Reshaping a nanobody against N(4)-acetylcytidine amidohydrolase

A phenylalanine on a helix of the Vibrio cholerae O1 enzyme N(4)-acetylcytidine amidohydrolase offered its ring to a nanobody, amid other hydrophobic side chains and several glutamates. The structures and binding outcomes described here were all computed, with nothing measured.

Target sequence: MSISTQITFFEFLTPLVASGQKTITIRDKSESHYVPGTRVEVFTLETQRKVCEIDILAVEPLKFDEINEFHAEQEAIELPKLKALIQEIYPNIDELYVITYQLAK

Starting nanobody: EVQLVESGGGVVQPGGSLRLSCAASGFKGRIFLFYWYRQAAGIERELIASIVRFIPLGYVDSVKGRFTISRDNSENTMYLQMNSLRAEDTGLYYCAAIEKDGSRYTAYWGQGTLVTVSS

Computed backbone of the complex, before any changes:
Amino acid sequence: MSISTQITFFEFLTPLVASGQKTITIRDKSESHYVPGTRVEVFTLETQRKVCEIDILAVEPLKFDEINEFHAEQEAIELPKLKALIQEIYPNIDELYVITYQLAK
Amino acid sequence: EVQLVESGGGVVQPGGSLRLSCAASGFKGRIFLFYWYRQAAGIERELIASIVRFIPLGYVDSVKGRFTISRDNSENTMYLQMNSLRAEDTGLYYCAAIEKDGSRYTAYWGQGTLVTVSS
């Protein structure tokens, strides 16, 4: 088992992460291996540029049909857009994971 | 190999409009995400608009309400409609495309098209 110390986001999301507006990320099982209590470096996927650091608070399972307005608020994206984006990233997915985090100080 | 070709740049007066195009070819997977960036002289490249399929996902505050990102029905060409142009919009405009092949994402960049807004 390895503890991941890096996480990537599409560049358009990184201002929301760096501002603290976006406090969760929803990932499939293959990207769910973060450990609460660890500090993780945030990079852009496109350019591998370091954006900030976050502290992982929780990792919890979430079914796609359980995504609601509370998740959309924490994702800083409207619910219909959030669900559409997840379906484009993970077609036909049922089980996801919510990774909760905060900006490191 | 994916190739991106920008077009539609030019010289325009303040308050004018331009429409930029970015045509993608040579991809094996699906183009998942398109971006527009701009770069003014002496300033770092700025991400200004993004789109997944036909869903615009965000605009930088300085262009909100003035610029609109869109794609054609084939999903291989992306547009940026730029209205109410200002001198500070002058710069080189680049598109980028993120190809999705299974769980693998690969980014490609165009060479840029110049937009000059001056009286």

Numbering runs sequentially along each chain. Initially, CDR1 lay against target Phe10 and Phe12, CDR2 reached the helix bearing Lys81, Leu85 and Glu88, and CDR3 covered Leu45 and Glu46. Each variant was compared with the parent sequence, the best design up to that point.

The swap Y105L, in CDR3, was predicted to impair binding. Leucine still touched target Phe10 and Leu45, but binder Phe32 lost target Glu88 and Ile89, so the cost may have been indirect.

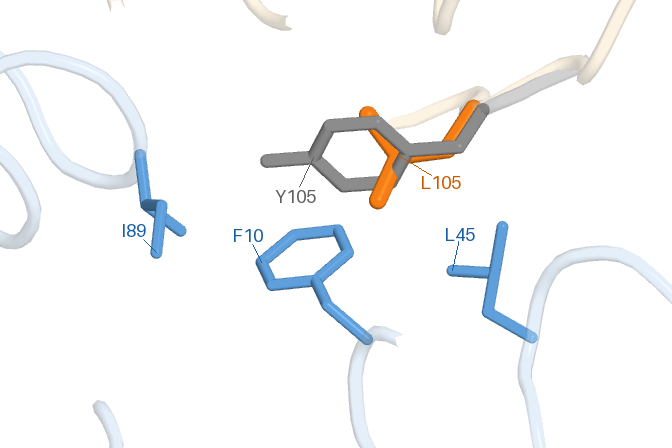
Y105L beside target Phe10, Leu45 and Ile89, with the old side chain gray, the new one orange and target residues blue. Each close-up shows one of several predicted models, with close polar atoms joined by dashes; only those that persist from model to model count as bonds in the text.

R53S/I98V ranked higher and became the parent sequence. In CDR2, serine replaced a salt bridge to target Glu88 with a hydrogen bond, while in CDR3 valine kept isoleucine's contact with target Glu46. Shorter side chains apparently sufficed, though neither swap could be credited alone.

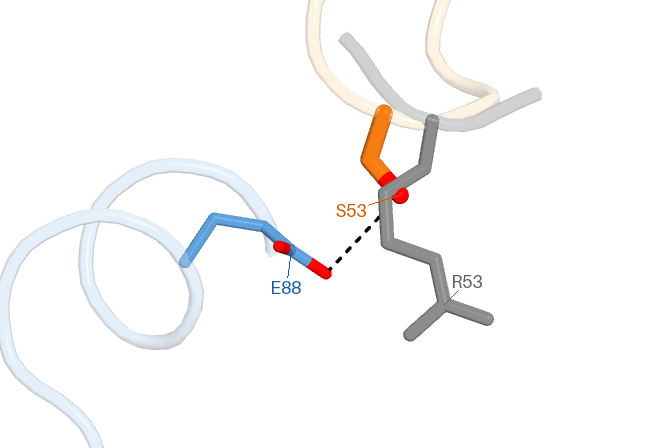
R53S beside target Glu88.

S50W/Y105W was computed to be unfavorable. Trp50 in CDR2 stayed against target Phe12, and Trp105 added target Ile89 to its contacts. However, binder Val52 lost target Leu85, and the backbone of binder Pro56 lost its hydrogen bond to target Lys81. The added bulk may have unseated CDR2.

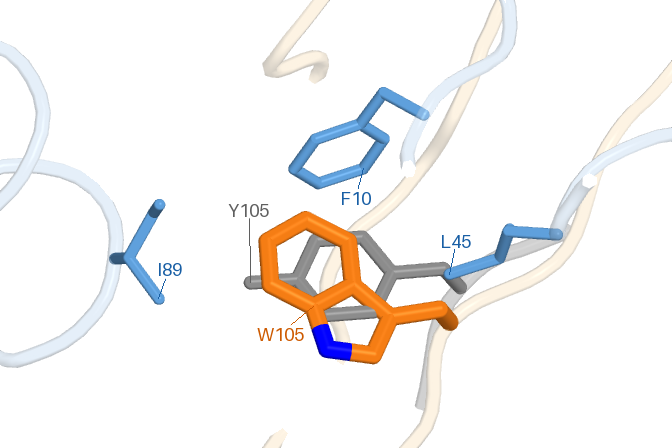
Y105W with target Phe10, Leu45 and Ile89.

Y35N, in CDR1, was predicted to improve binding and was carried forward. Tyrosine had hydrogen-bonded to target Glu46 and the backbone of Glu11 and Phe12, and asparagine kept only Glu46 as a partner. Meanwhile binder Leu33, Val52 and Ile55 gained contacts with target Glu46, Phe10 and Leu85, respectively. The small amide probably let its neighbors settle while preserving a useful bond.

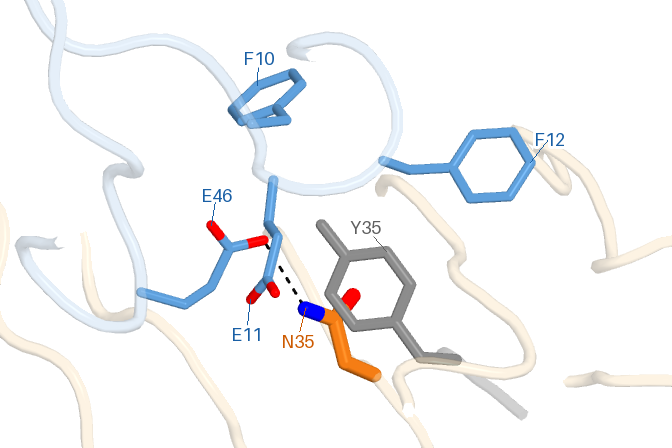
Y35N with target Phe10, Glu11, Phe12 and Glu46.

The R30Y/V52D variant was far less likely to bind, by the model. Tyr30 in CDR1 still hydrogen-bonded to target Glu88, whose backbone arginine had held. Asp52 gave up valine's packing against target Phe10 and Leu85 for a salt bridge to Lys81, close to the like charge of Glu88, and the nanobody shifted position. A carboxylate in this hydrophobic patch was a plausible cause, although it was not tested alone.

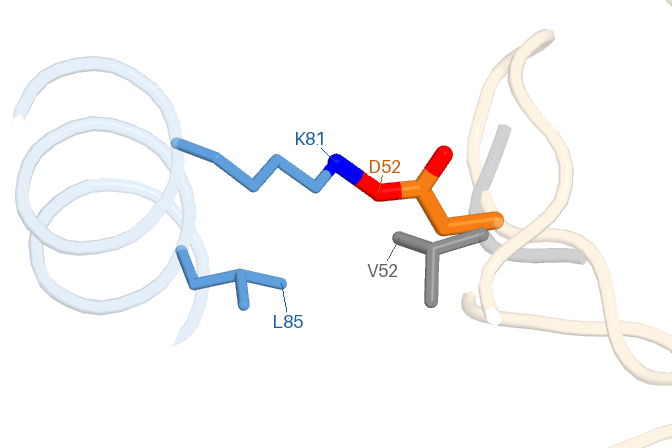
V52D near target Lys81 and Leu85, with the old binder laid onto the new pose.

S103Y, in CDR3, left predicted binding about the same and was not kept. Serine had only grazed target Ser30 and Glu31. Tyrosine rested against Ser30, a small polar partner that presumably offered a ring little to bury.

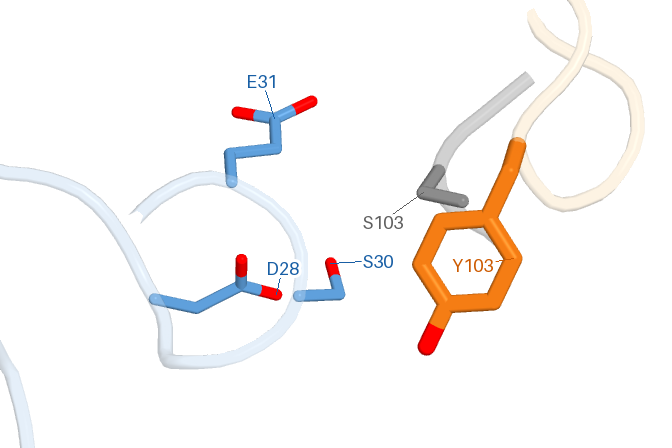
S103Y near target Asp28, Ser30 and Glu31.

I55G/Y105M ranked lower. Ile55 in CDR2 had covered target Lys81, Ala84 and Leu85, whereas glycine made no lasting contact. Met105 touched target Phe10 and Leu45 but lacked the hydrogen bond that tyrosine by now made to Glu31. Either loss could have mattered.

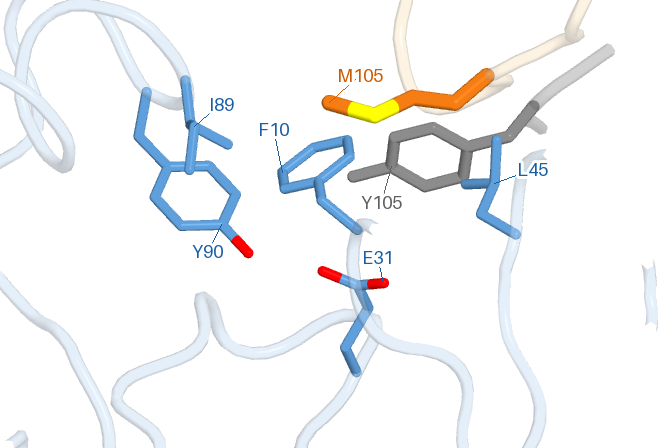
Y105M among target Phe10, Glu31, Leu45, Ile89 and Tyr90.

S103N was computed to be roughly neutral, so the parent sequence stood. Asparagine gained a hydrogen bond to target Ser30, but at the edge of an interface such a bond may merely replace one to water.

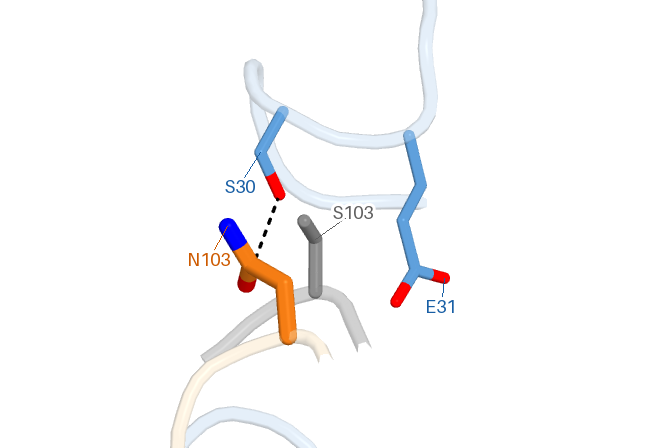
S103N beside target Ser30 and Glu31.

With L57M, in CDR2, the ranking hardly moved, and leucine stayed. Methionine kept target Phe12 and Leu85, lost Phe10, and lay against Lys81 without the former backbone hydrogen bond. One flexible hydrophobic side chain seemed able to stand in for another.

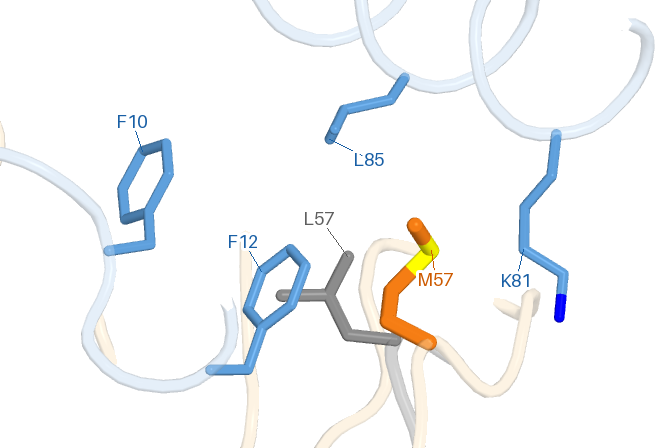
L57M among target Phe10, Phe12, Lys81 and Leu85.

F32I, in CDR1, made the nanobody more likely to bind, by the model, and entered the parent sequence. Isoleucine kept target Phe10 and let go of Ile89, while binder Arg30 gained target Pro91. A compact branched side chain may have fitted the loop better, though these small contact changes did not fully explain the gain.

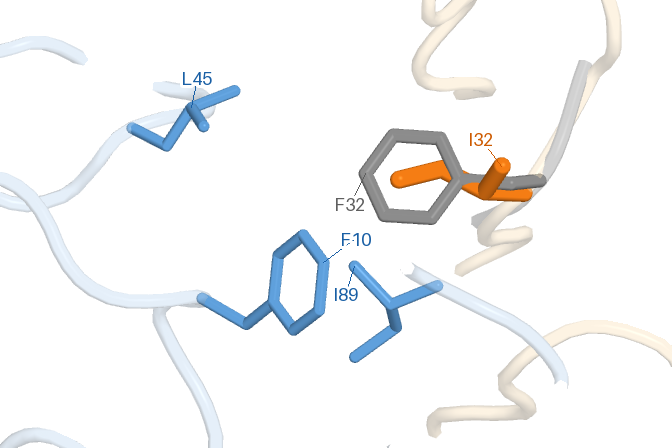
F32I with target Phe10, Leu45 and Ile89.

S103A ranked level with the parent sequence and was set aside. Alanine nestled against target Ser30 and Glu31, and binder Lys100 gained a salt bridge to that glutamate. Once again, new contacts at this edge brought no predicted benefit.

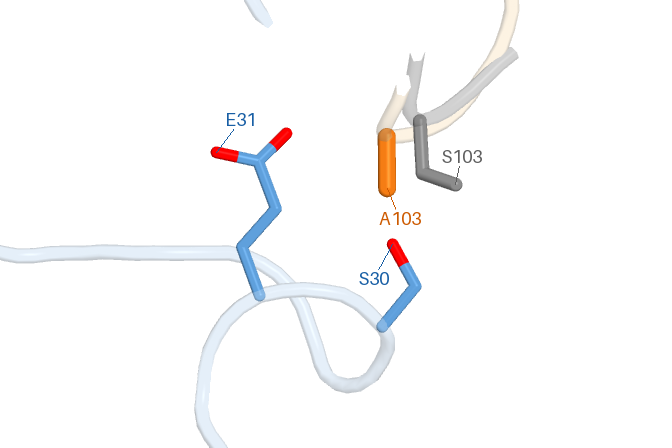
S103A beside target Ser30 and Glu31.

S53Y/V98H was predicted to impair binding. Tyr53 touched target Glu88 without serine's hydrogen bond, and His98 kept target Glu46 but lost Leu45. Binder Ile32 also parted from target Phe10. Larger side chains may have fitted poorly at one or both positions.

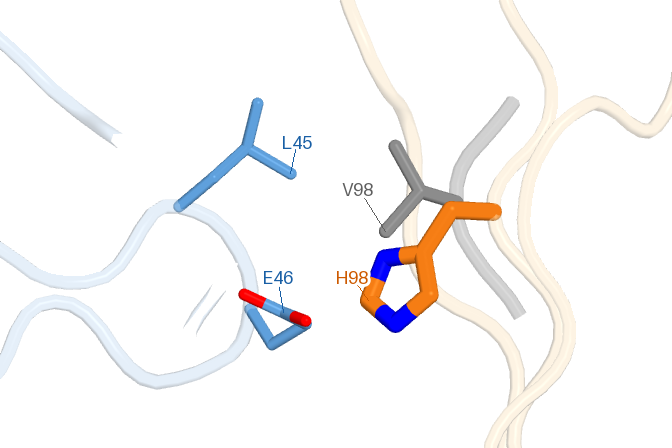
V98H beside target Leu45 and Glu46.

N35Y, which restored the original residue, ranked far lower. Tyrosine kept the hydrogen bond to target Glu46 and regained Phe12, but binder Leu33, Leu47 and Ser50 lost contacts with target Glu46, Glu11 and Phe12, respectively. Single swaps in both directions thus favored asparagine, suggesting that the ring made its contacts at its neighbors' expense.

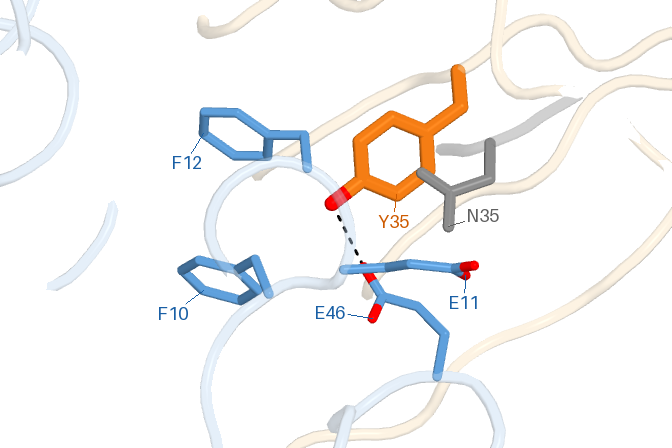
N35Y with target Phe10, Glu11, Phe12 and Glu46.

L33V/L57M made little computed difference and was not adopted. Val33 in CDR1 kept target Phe10 and traded Glu46 for Phe12. Met57 left target Phe10 and Leu85 but reached Ile77. These conservative swaps appeared to redistribute packing without improving it.

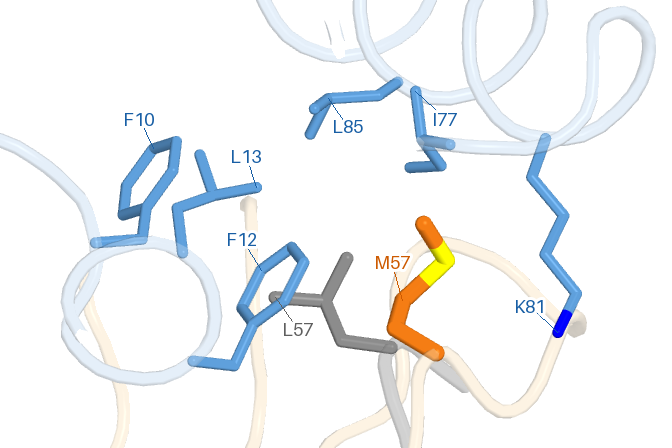
L57M among target Phe10, Phe12, Leu13, Ile77, Lys81 and Leu85.

G58N/Y105F was computed to be slightly unfavorable. Asn58 in CDR2 met target Phe12, which glycine had scarcely reached. Phe105 lay against target Phe10, Leu45 and Ile89 but had no hydroxyl to offer Glu31. The extra packing may not quite have repaid that lost bond.

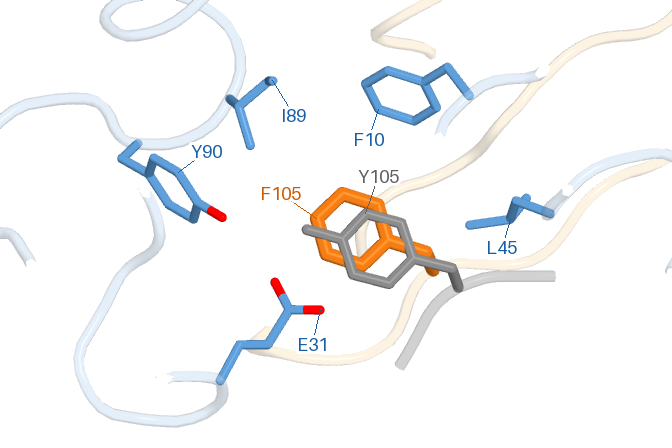
Y105F among target Phe10, Glu31, Leu45, Ile89 and Tyr90.

P56M/L57T, in CDR2, was less likely to bind, by the model. Met56 reached target Phe12, Ile77 and Lys81, but Thr57 kept none of leucine's contacts with target Phe10, Phe12 and Leu85. Both backbone hydrogen bonds to Lys81 disappeared. Losing proline's rigidity along with leucine's nonpolar surface may have reshaped the loop.

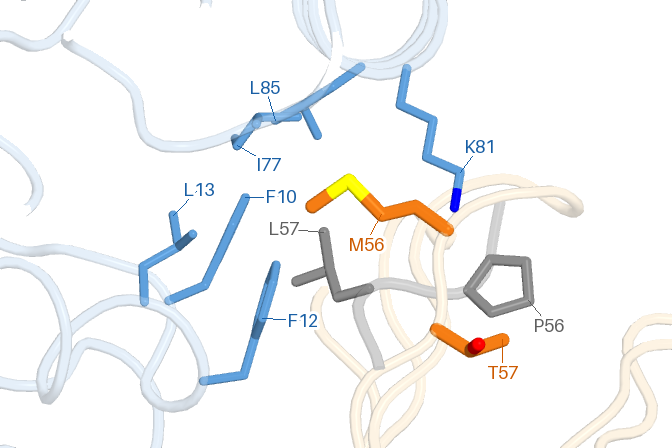
P56M/L57T among target Phe10, Phe12, Leu13, Ile77, Lys81 and Leu85.

The best design overall carried F32I/Y35N/R53S/I98V. It ranked far higher than the starting nanobody, and its interface was predicted with confidence.

Final sequence: EVQLVESGGGVVQPGGSLRLSCAASGFKGRIILFNWYRQAAGIERELIASIVSFIPLGYVDSVKGRFTISRDNSENTMYLQMNSLRAEDTGLYYCAAVEKDGSRYTAYWGQGTLVTVSS

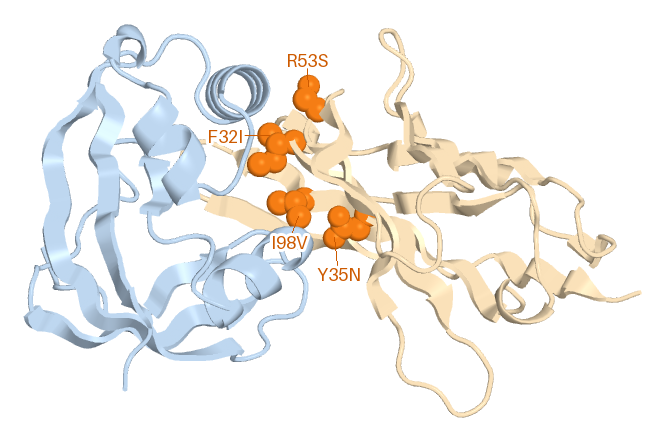
The final complex, with the target pale blue, the binder pale orange and side chains that differ from the start as orange spheres.

Against this target, the predictions favored moderately sized hydrophobic side chains over Phe10, Phe12 and Leu85, supplied by binder Ile32, Leu33, Val52, Ile55 and Leu57, with methionine tolerated at 57. Binder Val98 covered target Leu45 and Glu46, and the backbone at binder positions 56 and 57 held target Lys81. Neutral hydrogen-bond donors suited the target's glutamates: binder Asn35 for Glu46, Ser53 for Glu88, Tyr105 for Glu31 and the unvaried framework Tyr37 for Glu11.

The clearest predicted preferences, isolated by single swaps in the binder, were asparagine over tyrosine at 35, isoleucine over phenylalanine at 32 and tyrosine over leucine at 105, while position 103 was indifferent to every swap tried. Less directly, the paired swaps argued against a negative charge at 52, bulky rings at 50, 53 and 98, and stripping the hydrophobic side chains from 55 or 57.